Scientist: The target is a cyclophilin-like domain-containing protein from Oceanospirillales, with this sequence: MRLVRAHLNALGIAMMLIPGIALSANPDTMEKTHTMNIVFDAGDQQIPATLEDSAAGRAFADMLPLTLELEDFGGGVEKIADLPTSLPDETASKGMKPAAGDITYYAPWGNLAIFRKGFKHASGLVRLGQFDADFSAIDRSGPIEVTIKRAE

The starting nanobody, numbered sequentially along its chain, is: DVQLVESGGGLVQPGGSLRLSCAYSGSTRPLFVTDWYRQAPGKERELVAGIRKRGIFFADSTNYADSVKGRFTISRDSAKNTVYLQMNSLKPEDTAVYYCNARNSHREDKPSYWGQGTQVTVSS

Co-folded model of the target and the binder:
């Protein structure tokens, strides 16, 4: 007998009797609209960042935590590191115009690319997110090891 | 694993030209660094020319051994997954087995791969 049910599962049940939004509030839908908070631990600093709630952003979040060595590339315009697996790249053909503090994926090469400076539009770039605070520990010449993890 | 196959070697007279090819497979990523080396009989293998990617917005950088500057040109055709060495004004001293070496990562601590070599003979 399903008594717990009281029928319903309901943890959310009564409300669901409310003709209205309560029944339409789906935990899965709400999870799809949340931004994802992460942290770059650069040793002396922990730098907050927010990932986009996109296929690429979610896939990147799913591989955390990661310890990566970020290295200078592109004449100091970016810091890069290889990723352990490819990310979804459905938007790569559109590309984007990077800005300082953008956290991106360059699909043709399969690497994380963090921009220290804005630059012209490039096909192949997929935005993953952006830093929420000063990122000077990363925005400097020379390699730096970071551990990237979900916030909380 | 990356596989590299050299081709284009052969016998040529002094002053002649050859174009070597290094075709690659087994990688979904580009070759970030490709170098041509050569080894003559009884000598150590030496770097001849290199080409490397510098960034999304930048042309490849190239470098050459002093002995070949102005005569050899390294280039890339990414659509054909091939790196070339154009060799002009060949001299008997250029006689060697030529090897390509490549890495499909920007990081120097990642492995590089060697081809089997192609013979170049410059003789009258």
């Amino acid at each position: 007998m399903r008594l717990v049910r009281a029928h319903l599962n309901a943890l959310g049940i009564a409300m669901m009797l409310i003709p209205g939004i309560a029944l339409s509030a789906n935990p899965d839908t709400m999870e799809k609209t949340h931004t994802m908070n992460i942290v770059f631990d650069a040793g002396d600093q922990q730098i907050p960042a927010t990932l986009e709630d996109s296929a690429a952003g979610r896939a990147f979040a799913d591989m955390l935590p990661l310890t990566l060595e970020l290295e200078d590339f592109g004449g100091g315009v970016e810091k890069i590191a290889d990723l352990p697996t490819s990310l979804p790249d459905e938007t790569a053909s559109k590309g984007m115009k990077p800005a300082a503090g953008d956290i991106t994926y360059y699909a043709p090469w399969g690497n994380l690319a963090i921009f220290r400076k804005g630059f012209k539009h490039a096909s192949g770039l997929v935005r993953l997110g952006q830093f929420d605070a000063d990122f000077s520990a990363i925005d400097r010449s020379g390699p730096i090891e970071v551990t990237i993890k979900r916030a909380e | 694993d990356v596989q590299l196959v050299e081709s284009g070697g052969g016998l040529v007279q002094p002053g002649g030209s050859l174009r070597l090819s290094c075709a690659y497979s087994g990688s979904t990523r580009p070759l970030f660094v490709t170098d041509w080396y050569r080894q003559a009989p009884g000598k150590e293998r030496e770097l001849v020319a290199g080409i490397r990617k510098r960034g999304i917005f930048f042309a490849d950088s190239t470098n050459y051994a002093d002995s070949v500057k102005g005569r050899f040109t390294i280039s890339r055709d990414s659509a054909k997954n091939t790196v070339y060495l154009q060799m002009n004004s060949l001299k008997p001293e250029d006689t060697a087995v030529y090897y390509c070496n490549a890495r499909n990562s920007h990081r120097e601590d990642k492995p590089s791969y060697w081809g089997q070599g192609t013979q170049v003979t410059v003789s009258s």

Colleague: None of these binders has been made or tested, so every structure and binding effect is a prediction.

Scientist: A quick question on the first trial: does Thr28Ile, in the binder's CDR1, make it bind the target better?

Colleague: No, predicted binding stays about the same. Thr28 has no steady contact with the target, and isoleucine only grazes the target's Ser86 and Pro108. A greasier side chain generally helps when it has a surface to settle against, and here it seems to find too little. The starting sequence remains the working design.

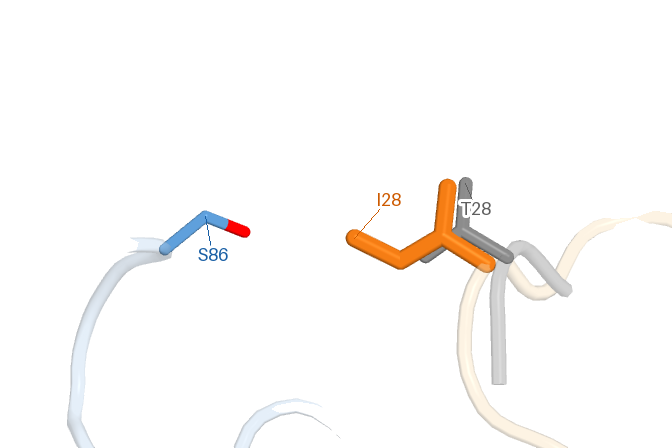
The binder's Thr28Ile beside the target's Ser86, with the old side chain in gray, the new one in orange and target residues in blue. These views use one predicted model apiece and draw its polar contacts as dashes; the discussion ignores those that don't recur across predictions.

Scientist: Does pairing Arg54Tyr with Phe57Tyr, both in CDR2, improve binding?

Colleague: No, the pair is predicted to make binding worse. In the working design, the binder's Arg54 forms a backbone-to-backbone hydrogen bond with the target's Gly74, while Phe57 rests against the target's Phe115, Phe119, Lys120 and Ala122. The variant has no reliable modelled position on the target, so its contacts are unknown. An added hydroxyl at 57 could be awkward in that largely nonpolar patch, but either mutation might be responsible. Neither is kept.

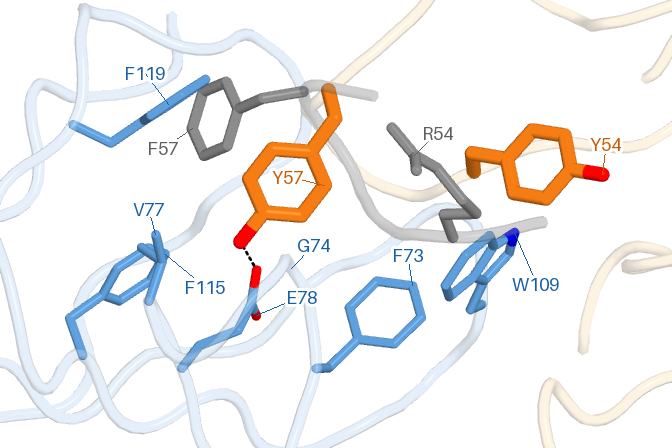
The binder's Arg54Tyr and Phe57Tyr, with target residues including Phe73, Gly74, Trp109, Phe115 and Phe119.

Scientist: Does the binder bind better with Phe57Leu alone?

Colleague: No, the prediction is worse, and the variant cannot be placed with confidence. Leucine is still hydrophobic, but it replaces a flat ring with a smaller, branched shape. That suggests hydrophobicity alone is not enough beside the target's Phe115 and Phe119. Phenylalanine stays.

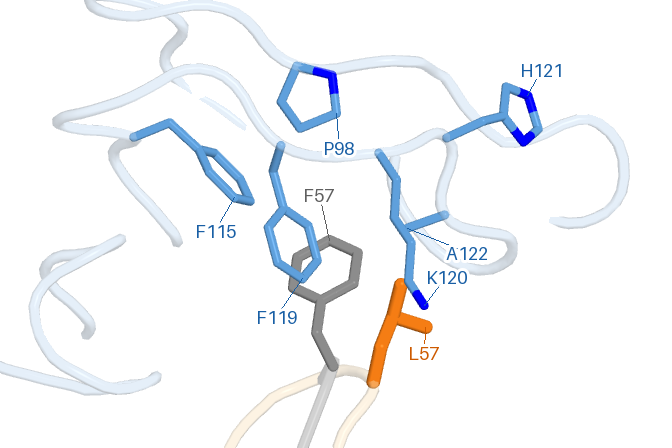
The binder's Phe57Leu among the target's Pro98, Phe115, Phe119, Lys120, His121 and Ala122.

Scientist: Would His106Tyr, in CDR3, strengthen the binder's grip?

Colleague: No, it is expected to weaken it. The binder's His106 lies against the target's Glu71, Ile80 and Ala81, and with tyrosine there is no trustworthy arrangement of the complex. The longer side chain may not fit where the compact histidine does, though that is only an inference. Histidine stays.

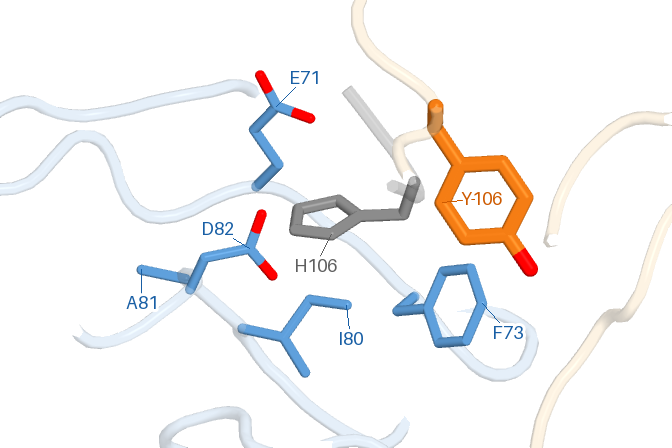
The binder's His106Tyr, with the variant laid onto the earlier design's pose, near the target's Glu71, Phe73, Ile80, Ala81 and Asp82.

Scientist: True or false: Leu31Pro, in CDR1, would outperform the working design.

Colleague: True, it is predicted to bind better. Neither leucine nor proline holds a steady contact with the target. Elsewhere, the binder's Ile56 gains packing against the target's Leu125, while the binder's Arg107 loses a salt bridge to the target's Glu71. Those shifts don't clearly explain the gain. Proline restricts the backbone, so it may steady the loop between the binder's Pro30 and Phe32, which both lean on the target's Trp109. Leu31Pro joins the working design.

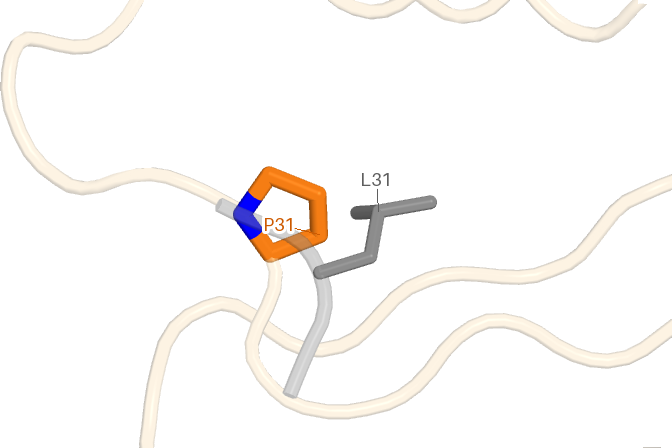
The binder's Leu31Pro, with no target residue close enough to be drawn.

Scientist: Where does Phe57His stand relative to this working design?

Colleague: Level with it in predicted binding. The binder's Phe57 now sits against the target's Phe119, Lys120 and Ala122. Histidine keeps that packing and adds a hydrogen bond to the backbone of the target's His121, and the binder's Ile56 also reaches the target's Phe119. A flat aromatic ring seems to be what matters, even a more polar one. The new hydrogen bond may only repay the cost of taking that ring out of water. Phe57 is retained.

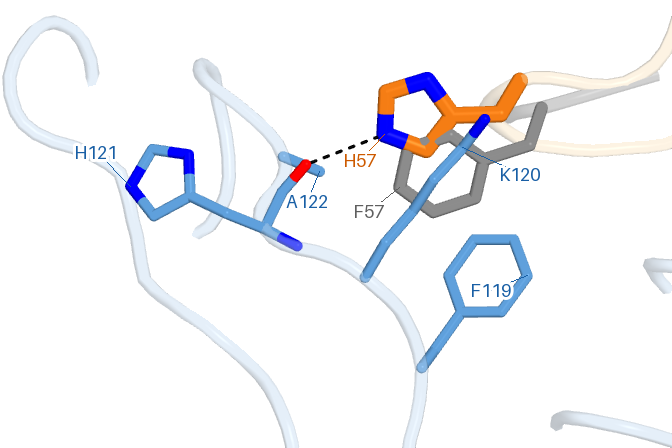
The binder's Phe57His beside the target's Phe119, Lys120, His121 and Ala122.

Scientist: Then does Phe57Ser make it bind better?

Colleague: No, it is predicted to bind far worse, and no dependable pose emerges. Serine can form hydrogen bonds, as histidine can, but it is probably much too small to cover the target's Phe119, Lys120 and Ala122. The working design is unchanged.

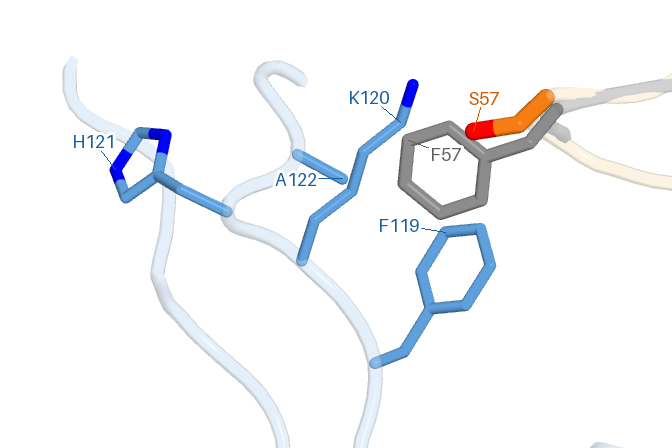
The binder's Phe57Ser near the target's Phe119, Lys120, His121 and Ala122.

Scientist: Does combining Arg54Phe and Phe58Leu in CDR2 improve binding?

Colleague: No, computed binding is much worse. The binder's Arg54 has its backbone bond to the target's Gly74, and Phe58 lies over the target's Gly74 and Gly75. Glycines leave the backbone exposed, which can suit a flat ring, so leucine may fit less well. A phenylalanine at 54 might also disturb the loop. The variant's placement is too uncertain to tell, and the two effects can't be separated. Both mutations are dropped.

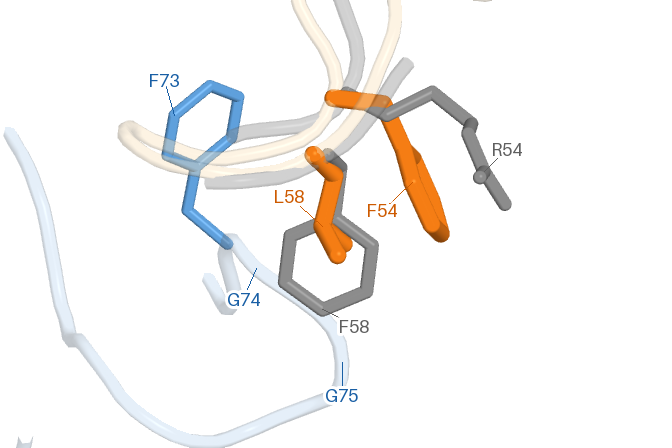
The binder's Arg54Phe and Phe58Leu with the target's Phe73, Gly74 and Gly75.

Scientist: Does the binder do better with Phe32Tyr in CDR1 together with Phe57Leu?

Colleague: No, far worse by prediction, with no convincing model of the complex. The binder's Phe32 nestles against the target's Phe73 and Trp109, an aromatic setting where a hydroxyl might lack a partner. But Phe57Leu removes the ring beside the target's Phe119 and was already unfavorable alone in the starting design, so the loss can't be pinned on tyrosine. Both phenylalanines stay.

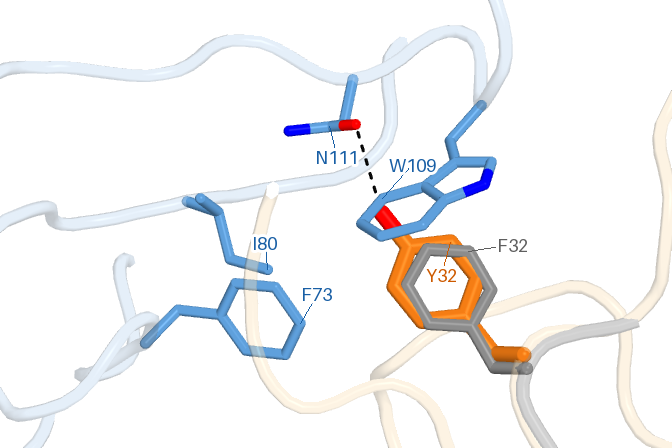
The binder's Phe32Tyr among the target's Phe73, Ile80, Trp109 and Asn111.

Scientist: Would Lys53Arg, in CDR2, strengthen the grip?

Colleague: No, modelled binding stays roughly where it was. Lysine and arginine both lie against the target's Trp109. Each is long and positively charged, a good match for a tryptophan ring, so they seem to do the same job. Lys53 remains.

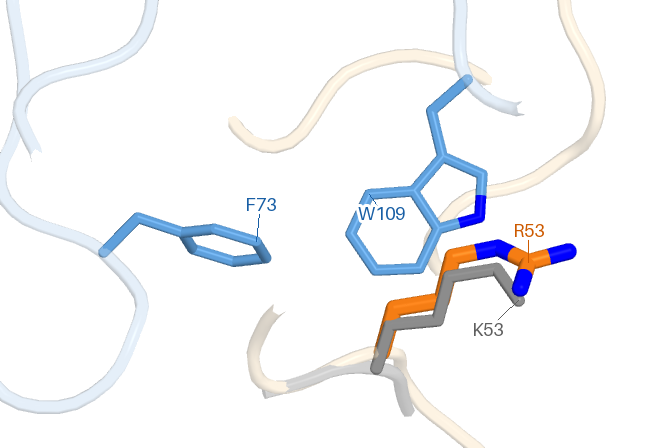
The binder's Lys53Arg beside the target's Phe73 and Trp109.

Scientist: True or false: Phe57Ile would outperform the working design.

Colleague: False, it is predicted to underperform by a wide margin, and it has no well-defined pose. Isoleucine branches close to the backbone and offers no flat face to the target's Phe119, Lys120 and Ala122. Alongside leucine, serine and histidine, this points to a need for a ring at that position. Phe57 stays.

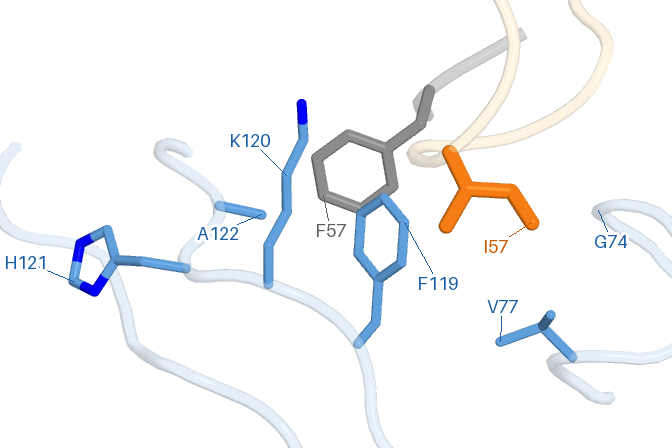
The binder's Phe57Ile with the target's Gly74, Val77, Phe119, Lys120, His121 and Ala122.

Scientist: Where does Asn104Arg, in CDR3, stand against the working design?

Colleague: Far ahead in predicted binding. Asn104 has no lasting contact, whereas arginine forms a salt bridge with the target's Asp82. The contacts around it rearrange too. The binder's Ser105 moves its hydrogen bond from the target's Asp82 to Glu71, and the binder's Lys110 gains a salt bridge to the target's Glu69. The binder's His106 gives up packing on the target's Glu71 and Ile80, while the binder's Phe32 picks up Ile80.

This stretch of the target is acidic, so a long, positive side chain is a natural partner. The gain probably reflects both the new salt bridge and the resettled loop. Asn104Arg is carried forward.

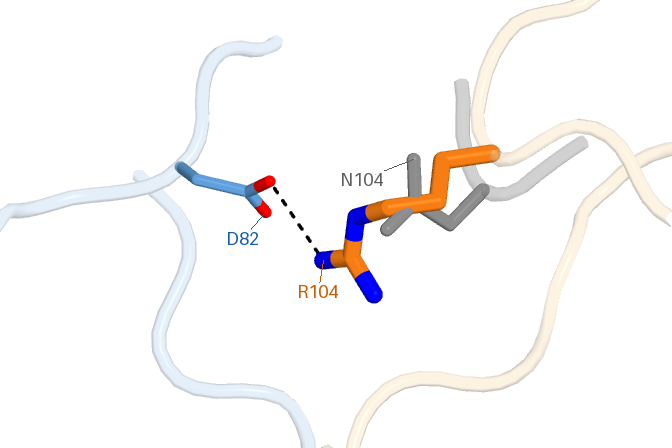
The binder's Asn104Arg and the target's Asp82, with the old binder laid onto the new pose.

Scientist: Does Phe58Gln, in CDR2, make that design bind better?

Colleague: No, it is expected to bind far worse. The binder's Phe58 now touches the target's Gly74 and Phe119, and the glutamine variant can't be positioned reliably. A flexible, polar side chain may be a poor substitute for that ring in this version of the loop. Phe58 is kept.

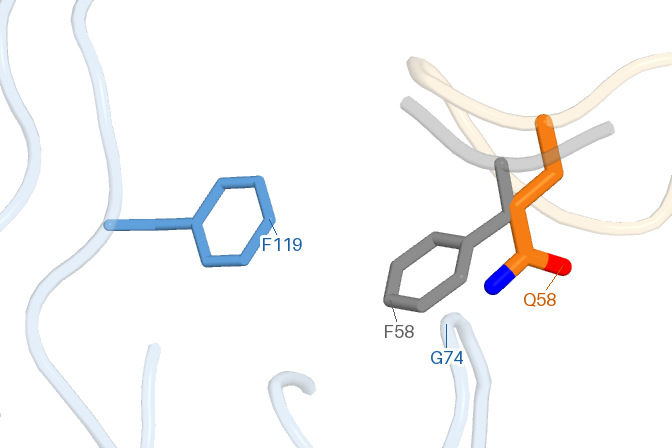
The binder's Phe58Gln near the target's Gly74 and Phe119.

Scientist: Does Arg54Glu improve binding?

Colleague: Yes, predicted binding improves. Both residues make the same backbone-to-backbone hydrogen bond with the target's Gly74, so the contacts don't account for it. That bond needs no particular side chain. Reversing the charge might ease repulsion within a loop that also carries the binder's Arg52 and Lys53, but that is conjecture. Arg54Glu enters the working design.

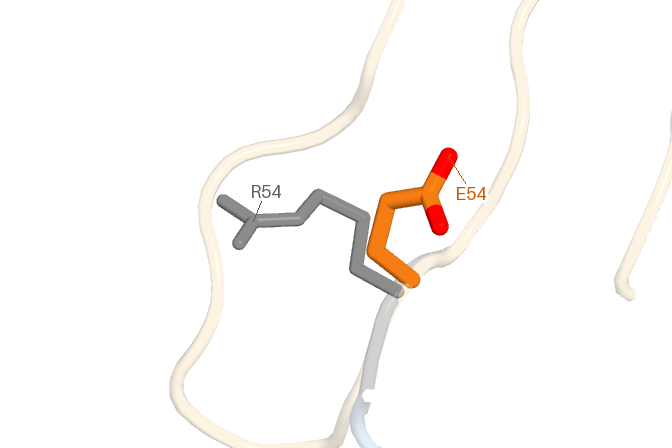
The binder's Arg54Glu, with no target residue near enough to be drawn.

Scientist: With Glu54 in place, does the binder bind better with Phe58Gln?

Colleague: No, the prediction is about the same. Glutamine only brushes the target's Gly74 and Gly75, where phenylalanine lies against Gly74 and Phe119. Yet the same mutation brought a large predicted loss when the binder had Arg54. Perhaps Glu54 steadies the loop enough that it depends less on the ring. A mutation's effect can change with its neighbors. Phe58 stays, since glutamine offers no advantage.

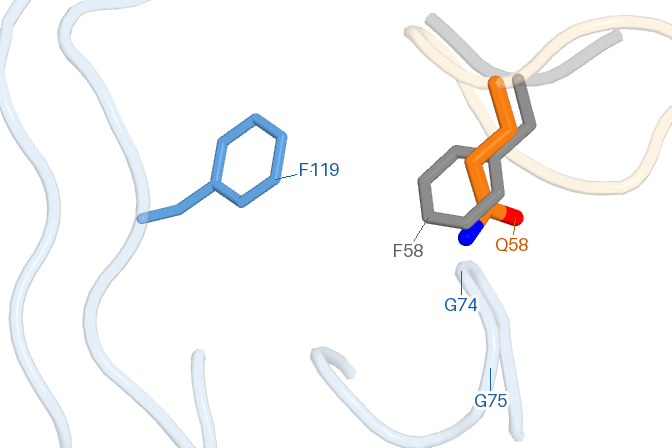
The binder's Phe58Gln beside the target's Gly74, Gly75 and Phe119.

Scientist: Would Thr28Ile in CDR1, together with Ile56Leu in CDR2, strengthen the grip?

Colleague: Yes, the pair strengthens modelled binding. The binder's Thr28 now just skims the target's Pro108 and Trp109, and isoleucine packs properly against both. At 56, leucine keeps isoleucine's contacts with the target's Tyr106 and Trp109, perhaps with a better-fitting shape. Fuller nonpolar coverage around Trp109 is a plausible reason, but neither mutation can take the credit alone. Thr28Ile was neutral in the starting design, and Ile56Leu is never tried by itself. Both are kept.

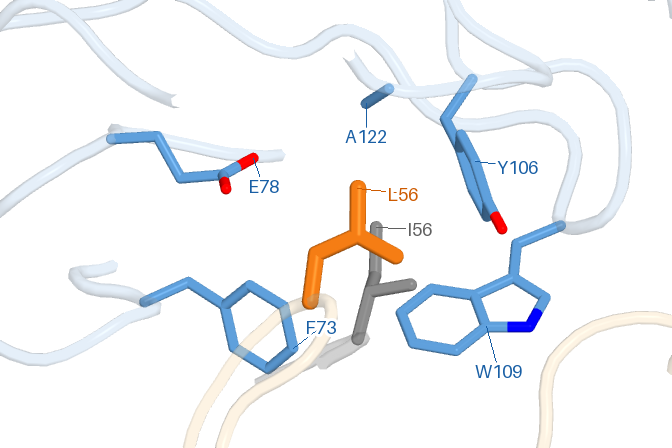
The binder's Ile56Leu among the target's Phe73, Glu78, Tyr106, Trp109 and Ala122.

Scientist: Which design is best overall?

Colleague: That one, carrying Thr28Ile, Leu31Pro, Arg54Glu, Ile56Leu and Asn104Arg. It is predicted to bind far better than the start, with a confidently modelled interface. Its sequence is: DVQLVESGGGLVQPGGSLRLSCAYSGSIRPPFVTDWYRQAPGKERELVAGIRKEGLFFADSTNYADSVKGRFTISRDSAKNTVYLQMNSLKPEDTAVYYCNARRSHREDKPSYWGQGTQVTVSS

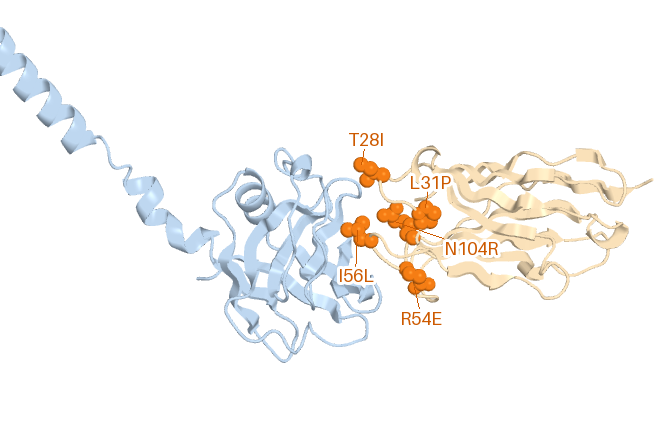
The whole final complex, with the target in pale blue, the binder in pale orange and the side chains that differ from the start as orange spheres.

Scientist: So what does this target want from a binder?

Colleague: The predictions favor close packing around the target's Trp109, supplied by the binder's Ile28, Arg29, Pro30, Phe32, Lys53 and Leu56, with arginine equally acceptable at 53. They favor a flat ring at binder position 57, phenylalanine or histidine, against the target's Phe119, Lys120 and Ala122.

On the acidic side, they favor long, positive side chains: the binder's Arg29 and Arg104 pair with the target's Asp82, and the binder's Arg107 and Lys110 with the target's Glu69. The binder's Ser105 and the backbone of its His106 hydrogen-bond to the target's Glu71. Proline at binder position 31 and glutamate at 54 are also favored, possibly for shaping their loops, with the backbone at 54 bonding to the target's Gly74.

The predictions argue against leucine, isoleucine or serine at binder position 57, and against tyrosine at 106. Phenylalanine is the safer choice at 58, where glutamine is tolerated only once Glu54 is present. Aromatic residues at 54 and tyrosine at 32 or 57 appear only in unfavorable pairs, so their individual effects remain unknown.